# Reading an antibody interface with a DUF3592 protein

Target, a DUF3592 domain-containing protein from Flavobacteriaceae: MSKFNSKSFNDIKINPWGFGLIFFIVGVYFMANDFKLPSFFLFEKTNEVRATIVEIKPTYGIKGRVLQLLIYEYKVEDSLYQDRVKAGFGYGYKHVGDQLLVEYSVNNPQKNEVIGQY

Starting antibody Fv: VH: EVQLVESGGGLVKPGGSLRLSCAASGFTFSDVIMNWVRQAPGKGLEWVGRIFLKKAGYPTDYAAPVKGRFTISRDDSKNTLYLQMNSLKSEDTAVYYCTTMGTYYEGDHVRGYWGQGTLVTVSS VL: QSVLTQPPSVSGAPGQRVTISCTGSSSNPGGFFNVYWYQQLPGTAPKLIIYGNDDRASGVPDRFSASKSGPSASLAITGLQAEDEADYYCQSTGPTASNAYVFGTGTKVTVL

In silico complex, binder last:
Amino acid sequence: MSKFNSKSFNDIKINPWGFGLIFFIVGVYFMANDFKLPSFFLFEKTNEVRATIVEIKPTYGIKGRVLQLLIYEYKVEDSLYQDRVKAGFGYGYKHVGDQLLVEYSVNNPQKNEVIGQY
Amino acid sequence: EVQLVESGGGLVKPGGSLRLSCAASGFTFSDVIMNWVRQAPGKGLEWVGRIFLKKAGYPTDYAAPVKGRFTISRDDSKNTLYLQMNSLKSEDTAVYYCTTMGTYYEGDHVRGYWGQGTLVTVSS
Amino acid sequence: QSVLTQPPSVSGAPGQRVTISCTGSSSNPGGFFNVYWYQQLPGTAPKLIIYGNDDRASGVPDRFSASKSGPSASLAITGLQAEDEADYYCQSTGPTASNAYVFGTGTKVTVL
Repeated sequence: MSKFNSKSFNDIKINPWGFGLIFFIVGVYFMANDFKLPSFFLFEKTNEVRATIVEIKPTYGIKGRVLQLLIYEYKVEDSLYQDRVKAGFGYGYKHVGDQLLVEYSVNNPQKNEVIGQY
Repeated sequence: EVQLVESGGGLVKPGGSLRLSCAASGFTFSDVIMNWVRQAPGKGLEWVGRIFLKKAGYPTDYAAPVKGRFTISRDDSKNTLYLQMNSLKSEDTAVYYCTTMGTYYEGDHVRGYWGQGTLVTVSS
Repeated sequence: QSVLTQPPSVSGAPGQRVTISCTGSSSNPGGFFNVYWYQQLPGTAPKLIIYGNDDRASGVPDRFSASKSGPSASLAITGLQAEDEADYYCQSTGPTASNAYVFGTGTKVTVL
């Protein structure tokens, strides 16, 4: 059952459609991205690296469907970095040890985005 | 029932070598990142190293105090994890545990299994 | 140096609440790294009780709970019982491959 299910039938008050719609869209965006903002690389040098999935947790997508939250790790020189991504459309079923292609900022390697799969 | 059983501990002189084994059962060993953790008598837990899966080519990482002296390997056909310890020092005296740590895998909500440990004593 | 600092000991009477802090530098246990908690009963191997900052491992009573805020993590035991007397360790990831996992200094819980 989705956590944003609109089945709260007769208790819904009519609100200004513009603000209600905007709030709903923002909420859906956050839920779909595990409350993670996308990384922007404007005017930044970036590199690519293979990251390894080191942990998988259950999470919820739109409509409350169970998805995989992939915790991945990548190395830049000798430093380790970890981040997370929901396995939405196009990820397929993942296992620990599977690899992801990650783009990261050279000057701030914690800033990264998953850009592909292997 | 999941079991991890370490063996091969004992008394060894400084500069010597020792090989520990960890026999695993009750889970798909080949799907799990495995770790060695040690605990000196009366002291806290210290991570020793880890070994990844066959699909990644079995990469290993080692804690700084043991890097270059210890080697982790695994034989997935025997469900066995190994720790080769060379150039042993007195500060390597500890109980050695094999463990899955807290790794969470799909279908197994928690993989926090530990063996009972095997004692390694490095003394003249 | 990546160090997770815990109080050496805490104590409480049966039925009371105790908490164990786990504090690192701004890089540990802060940021995105997960914190785990282990219980070690006297003479036994460690046992995972909390993973992923606040999730209880299978079979762990709900009187155990945990949280993480920035560089600090906390384990709480409510309804303290005699069998809770043990050493407790936090653990997180470290900043390098040669320091990939870091354990806390350990806390002895005593039940009065």

The site spans target strands carrying Thr52 to Pro58, Glu73, Leu80, Gln82 and Gly97 to Gln99, plus loop residues such as Val96. Initially, VH Arg50, VH Lys55 and VL Asp55 form salt bridges with target Glu73, Asp98 and Lys57, respectively.

Numbering is sequential along each chain. Binder residues are marked VH or VL, and unmarked residues belong to the target. Nothing here is measured: structures and outcomes alike come from computer prediction. Each design is built on and compared with the reference, the best design so far.

## The Glu73 and Lys57 contacts

Design 1. What does VH R50H + VL F33N do to the starting design?

Prediction: It underperforms badly in silico, with no reliable placement on the target. Beforehand, VH Arg50 in CDR-H2 pairs with Glu73, and VL Phe33 in CDR-L1 rests against Gln82. Histidine is probably too short and too rarely charged to keep that salt bridge, but either mutation could be responsible.

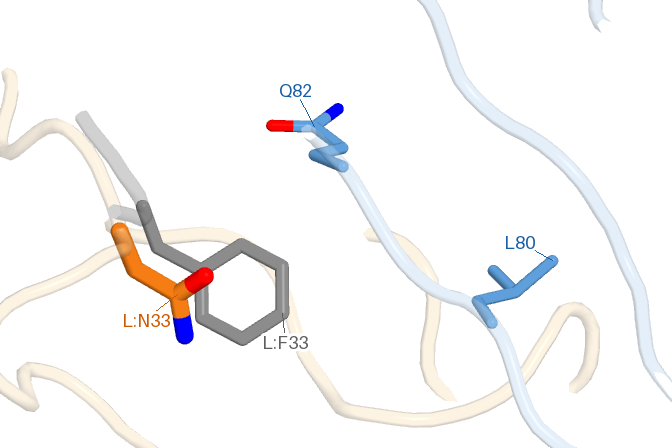
VL F33N, laid onto the earlier pose near Leu80 and Gln82, with the old side chain gray, the new one orange and target residues blue. Here and below, any dashes link polar atoms that lie close in one sampled model; a bond that most other predictions lack is treated as absent in the text.

Design 2. How does VH Y104A + VL G52N compare?

Prediction: It comes out about level, so the reference stays. CDR-H3 loses the glancing contact of VH Tyr104 with Val96, while VL Asn52 in CDR-L2 lies against Lys57, which glycine only grazes. The changes may both be minor, or they may cancel.

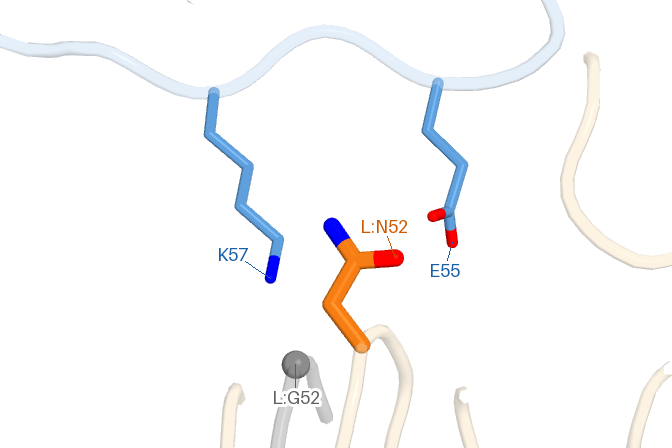
VL G52N beside target Glu55 and Lys57.

## CDR-H2 and the Gly97 strand

Design 3. What follows from VH K55S + A56L?

Prediction: The pair is predicted to stabilize the complex, and this design becomes the reference. VH Ser55 gives up the Asp98 salt bridge and just brushes Gly97. However, VH Leu56 covers Gly97 and Gln99, where alanine makes no lasting contact. Hydrogen bonds also appear from VH Arg111 to the Ile56 backbone and from the VL Gly30 backbone to Gln110. These gains plausibly outweigh the lost charge pair.

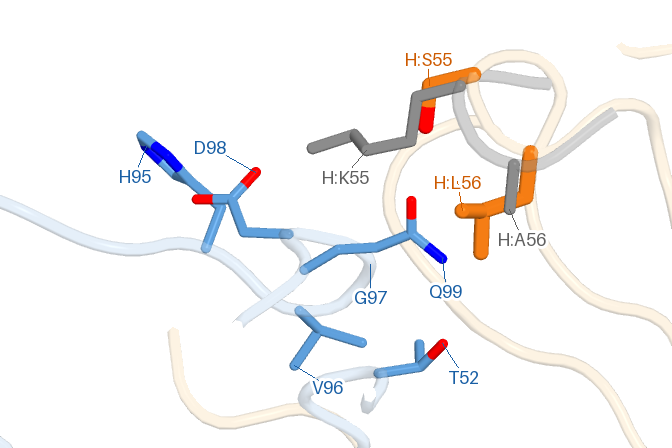
VH K55S + A56L with target Thr52 and His95 through Gln99.

Design 4. What about VH F52W + L56Y + Y104M?

Prediction: It falls far behind in the prediction, and its docking is uncertain. In the reference, VH Phe52 sits on Thr52, VH Leu56 covers Gly97 and Gln99, and VH Tyr104 skims Val96. Two larger side chains may crowd CDR-H2, though no dependable structure confirms this.

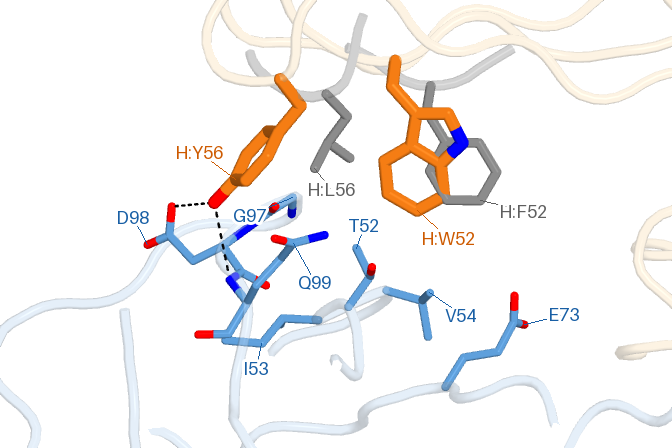
VH F52W + L56Y near target Thr52, Glu73, Gly97 and Gln99.

## The light-chain loops and their heavy-chain partners

Design 5. How does VH S55V + VL D55R + VL A100S fare?

Prediction: The set is predicted to destabilize the complex severely, leaving no trustworthy pose. VH Ser55 and VL Ala100 have only faint contacts to lose, with Gly97 and Leu80. The likelier cause is in CDR-L2, where a positive charge replaces VL Asp55, the partner of positive Lys57.

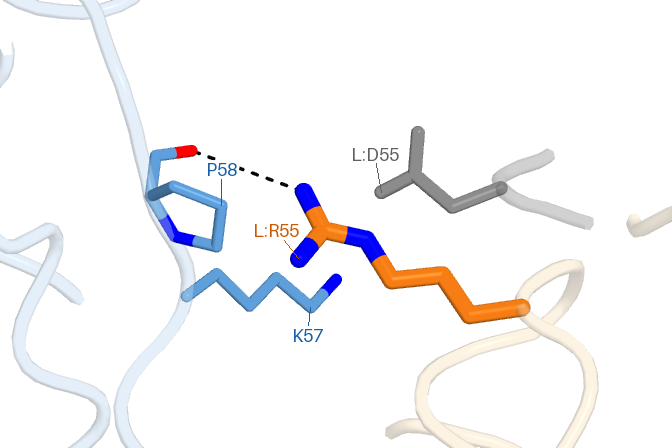
VL D55R with target Lys57 and Pro58.

Design 6. What is the effect of VH Y105F + VL P29L + VL F33N?

Prediction: It underperforms in silico. VH Phe105 loses the tyrosine's packing against Ile56 and Pro58. In CDR-L1, VL Leu29 loses the proline's contact with Tyr81, and VL Asn33 merely grazes Gln82, whereas the reference's phenylalanine lies on Asp83 and Arg84. The VL Gly30 bond to Gln110 also goes, perhaps because removing proline loosens the loop.

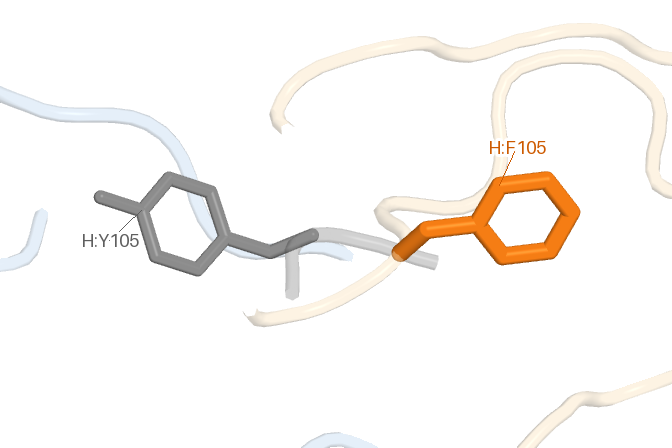
VH Y105F, with the old binder laid onto the new pose and no target residue near enough to draw.

Design 7. Where does VH L56A + VL G30L + VL N53D land?

Prediction: It comes out behind in the prediction. VH Ala56 keeps only a light touch on Gln99, VL Leu30 loses the Gln110 bond, and VL position 53 has no stable contact either way. The binder shifts, gaining packing at Gly97 and Gln68 but losing the links from VH Arg111 to Glu55 and Ile56. This fits a useful role for VH Leu56 without isolating it.

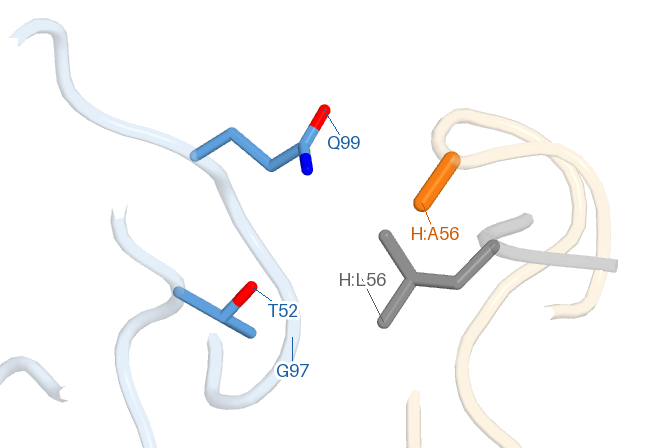
VH L56A near target Thr52, Gly97 and Gln99.

Design 8. What happens with VH F52L + VL P29V?

Prediction: A large destabilization is predicted. VH Leu52 hardly reaches Thr52, although VH Leu56 now leans on it, and VL Val29 leaves Tyr81. The polar links from VH Arg111 and VL Gly30 vanish too. Hydrophobicity alone seems a poor substitute for the shapes of phenylalanine and proline.

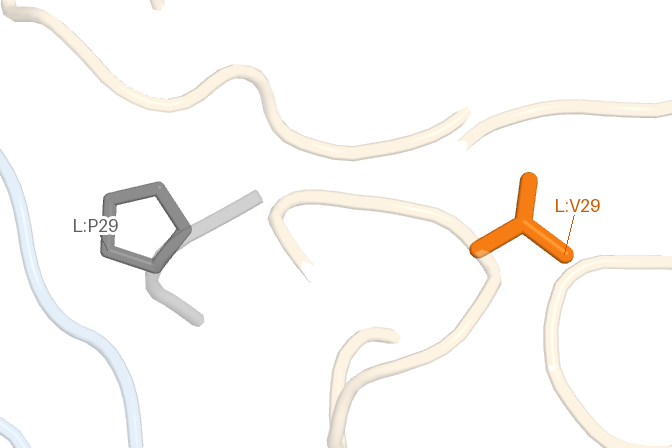
VL P29V, with the old binder superposed on the new pose and no target residue within drawing range.

## Around target Val96 and Glu55

Design 9. How does VH S55K + VH E106D + VL G30N compare?

Prediction: It outperforms the reference in silico and takes its place. The restored VH Lys55 pairs with Asp98, lies along Gly97 and hydrogen-bonds to the Val96 backbone, now with VH Leu56 alongside. VH Asp106 loses a faint Tyr93 contact, and VL Asn30 loses the Gln110 bond.

Elsewhere, VH Arg111 releases Glu55 and Ile56, while VH Thr103 bonds to Glu55, VH Leu53 meets Val96 and VH Val110 meets Pro58. Lysine's reach and charge offer the simplest explanation, though the mutations are not tested separately.

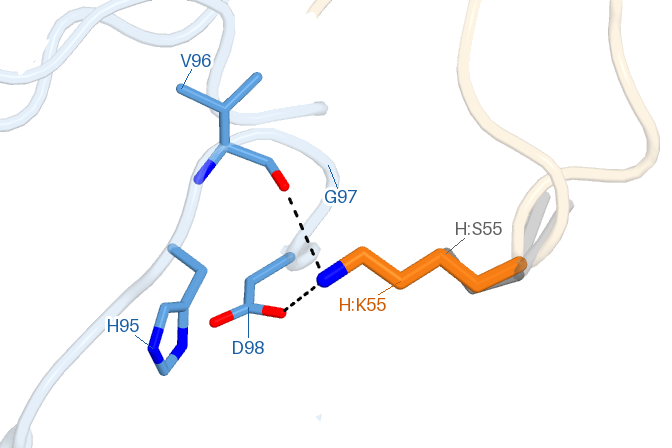
VH S55K with target His95, Val96, Gly97 and Asp98.

Design 10. What does VH I33L + VH L56F + VL Y51P do?

Prediction: It trails far behind in the prediction, without a credible pose. Three packing residues change: VH Ile33 in CDR-H1 on Val54 and Val96, VH Leu56 on Gly97 and Gln99, and framework VL Tyr51 on Lys57. Proline may distort the framework, and the other replacements may fit poorly.

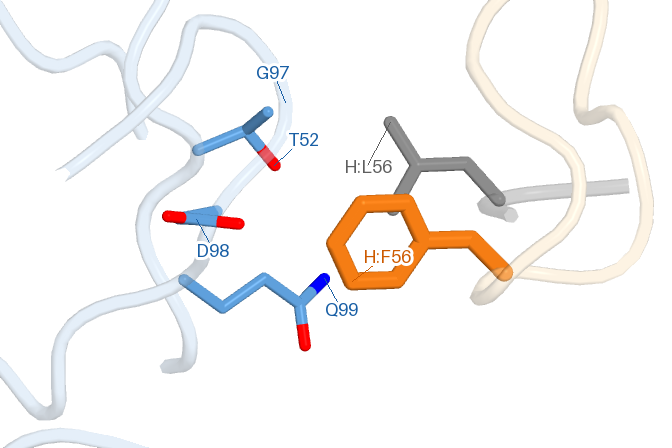
VH L56F near target Thr52, Gly97, Asp98 and Gln99.

Design 11. What results from VH F52Q + VL Y36R + VL G52Y?

Prediction: It roughly ties in silico and is not carried forward. VH Gln52 only skims Thr52 and Glu73. VL Arg36 in CDR-L1 replaces tyrosine's hydrogen bond and packing at Glu55 with a salt bridge, VL Tyr52 spreads over Lys57, Leu69 and Ile71, and VL Asn30 engages Leu80 and Tyr81. Light-chain gains may offset the thinner heavy-chain packing.

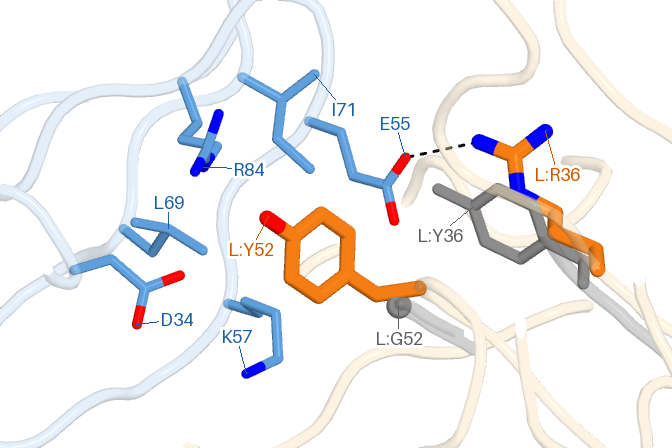
VL Y36R + G52Y with target residues including Glu55, Lys57, Leu69 and Ile71.

Design 12. And VL Y36D + D55E?

Prediction: These mutations are predicted to destabilize the complex. VL Asp36 puts a negative charge beside target Glu55 in place of a hydrogen bond, which probably repels it. VL Glu55 keeps its charge yet loses the Lys57 salt bridge, suggesting that length matters too. VH Asp61 gains a bridge to Lys75, but the contacts acquired in design 9 by VH Leu53, VH Thr103 and VH Val110 disappear.

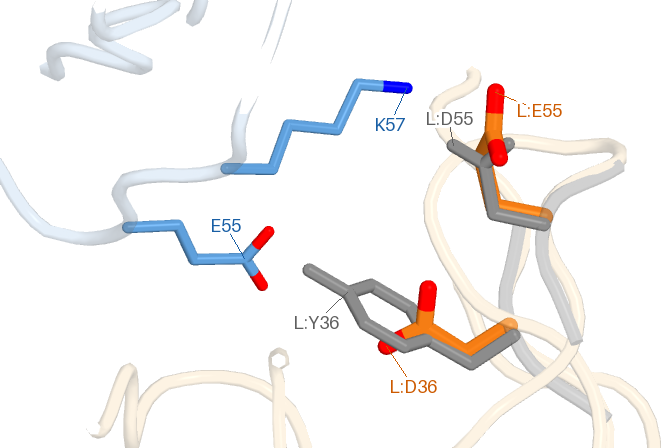
VL Y36D + D55E beside target Glu55 and Lys57.

## The surface from Thr52 to Gln99

Design 13. How does VH F52K + VL A100F fare?

Prediction: It underperforms by a wide margin in silico, and no clear docking emerges. A flexible, charged side chain replaces the ring on Thr52, while a bulky ring replaces VL Ala100 in CDR-L3, which just reaches Leu80. Lost packing, crowding or both could be at work.

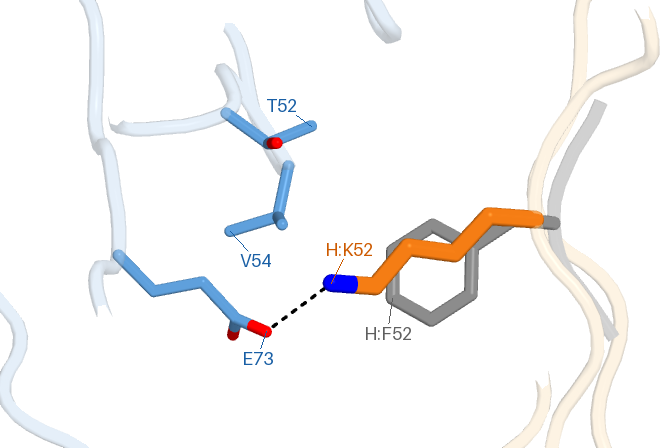
VH F52K near target Thr52, Val54 and Glu73.

Design 14. What about VH F52Y + VH K55W + VL A97R?

Prediction: It comes out far behind in the prediction. VH Tyr52 keeps the Thr52 packing and adds a hydrogen bond to Glu73, but VH Trp55 trades lysine's salt bridge and backbone bond for fleeting contacts. VL Arg97 presses on Leu80, which alanine only grazes, yet brings positive charge close to Lys75. The electrostatic costs probably dominate.

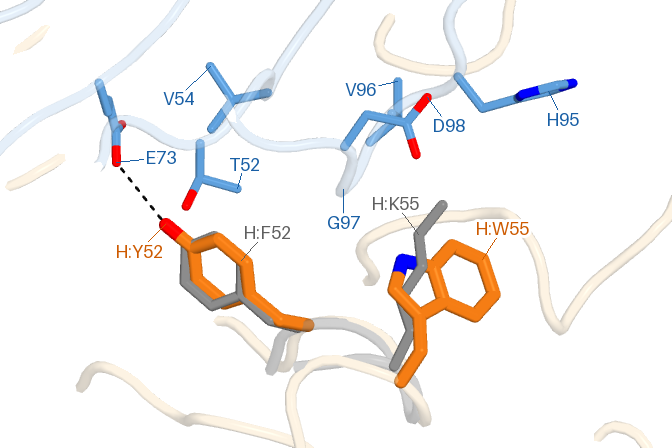
VH F52Y + K55W with target residues including Thr52, Glu73, Val96 and Asp98.

Design 15. What is the effect of VH F52W + L56I?

Prediction: The design underperforms in silico. VH Trp52 extends beyond Thr52 to Val54 and Glu73, and VH Thr103 gains packing on Glu55. However, VH Ile56 keeps Gln99 without Gly97, and VH Val110 leaves Pro58. Isoleucine's branch near the backbone may suit this surface less well, or tryptophan's bulk may disturb the fit.

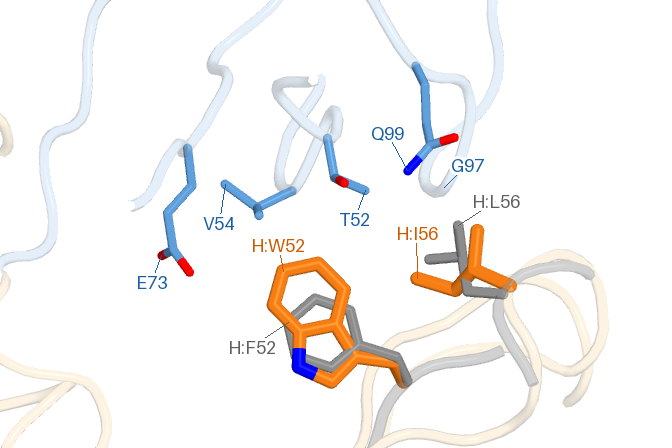
VH F52W + L56I near target Thr52, Val54, Glu73, Gly97 and Gln99.

Design 16. Where does VH K55I + VH L56K + VL F33Y land?

Prediction: It is predicted to destabilize the complex greatly, and its placement is unresolved. VL Phe33 has no lasting contact in this reference, so suspicion falls on CDR-H2. Reversing its charged and hydrophobic positions removes both the lysine facing Asp98 and the leucine over Gly97 and Gln99.

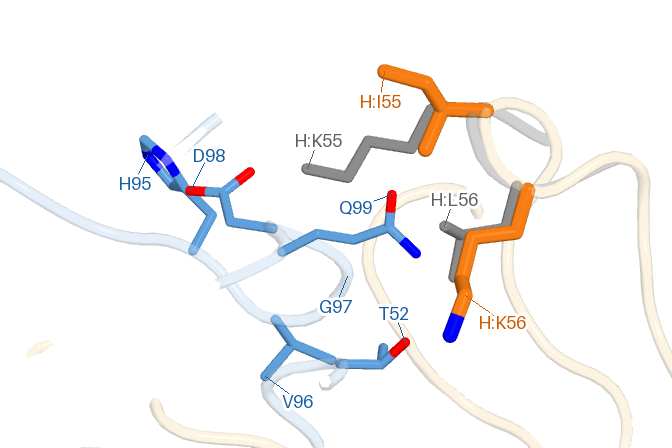
VH K55I + L56K, laid onto the earlier pose, with target Thr52 and His95 through Gln99.

Design 17. What happens with VH L56W + VL Y51A?

Prediction: It underperforms heavily in silico. VH Trp56 bonds to the Gly97 backbone and lies against Asp98, Gln99 and Tyr118, while VL Ala51 loses the tyrosine's hold on Lys57. The binder shifts, gaining contacts at Gly97, Leu80 and Tyr81, but VH Ile33 leaves Val54, and Val96 loses its VH Leu53 packing and VH Lys55 hydrogen bond. The new contacts apparently cannot replace the old.

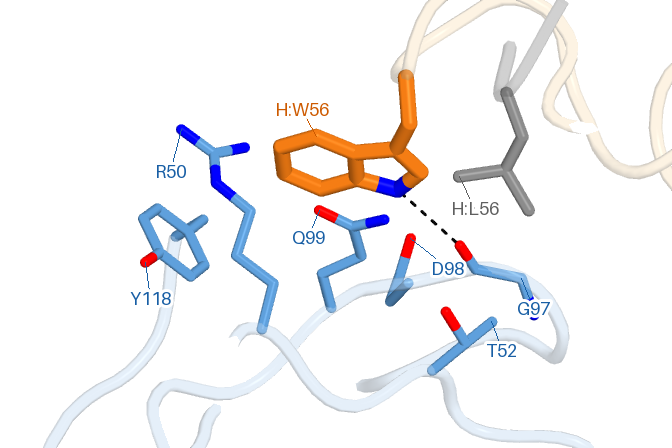
VH L56W with target residues including Gly97, Asp98, Gln99 and Tyr118.

## The whole interface

The best overall is design 9: VH: EVQLVESGGGLVKPGGSLRLSCAASGFTFSDVIMNWVRQAPGKGLEWVGRIFLKKLGYPTDYAAPVKGRFTISRDDSKNTLYLQMNSLKSEDTAVYYCTTMGTYYDGDHVRGYWGQGTLVTVSS VL: QSVLTQPPSVSGAPGQRVTISCTGSSSNPNGFFNVYWYQQLPGTAPKLIIYGNDDRASGVPDRFSASKSGPSASLAITGLQAEDEADYYCQSTGPTASNAYVFGTGTKVTVL

It differs from the start by VH A56L + VH E106D + VL G30N and comes out far ahead of it in the prediction, with a confidently modelled interface.

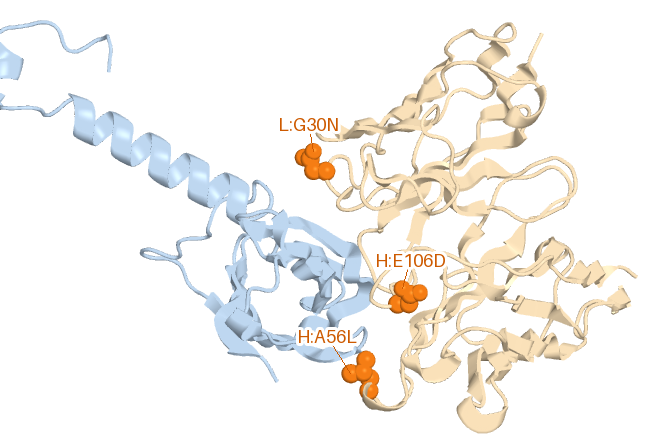
The final complex, with the target pale blue, the binder pale orange and side chains that differ from the start as orange spheres.

The predictions favor a CDR-H2 with positive VH Arg50 facing Glu73, aromatic VH Phe52 on Thr52, positive VH Lys55 reaching Asp98, and medium-sized, hydrophobic VH Leu56 over Gly97 and Gln99. Every design replacing that leucine falls behind, although each carries other mutations. Aliphatic VH Ile33 and VH Leu53 cover Val96, while VH Tyr105 and VH Val110 cover Pro58.

At target Glu55, they favor hydrogen-bond donors: VH Thr103, VL Asn34 and VL Tyr36, with arginine tolerated at the last in one combination. Target Lys57 takes acidic VL Asp55 and aromatic VL Tyr51, while VL Thr93 and the VL Pro95 backbone hold Gln82 and Leu80.

They argue against adding like charges near target Glu55, Lys57 or Lys75, putting larger aromatics into CDR-H2, and stripping established packing. Extra contacts at one residue do not ensure a better predicted complex.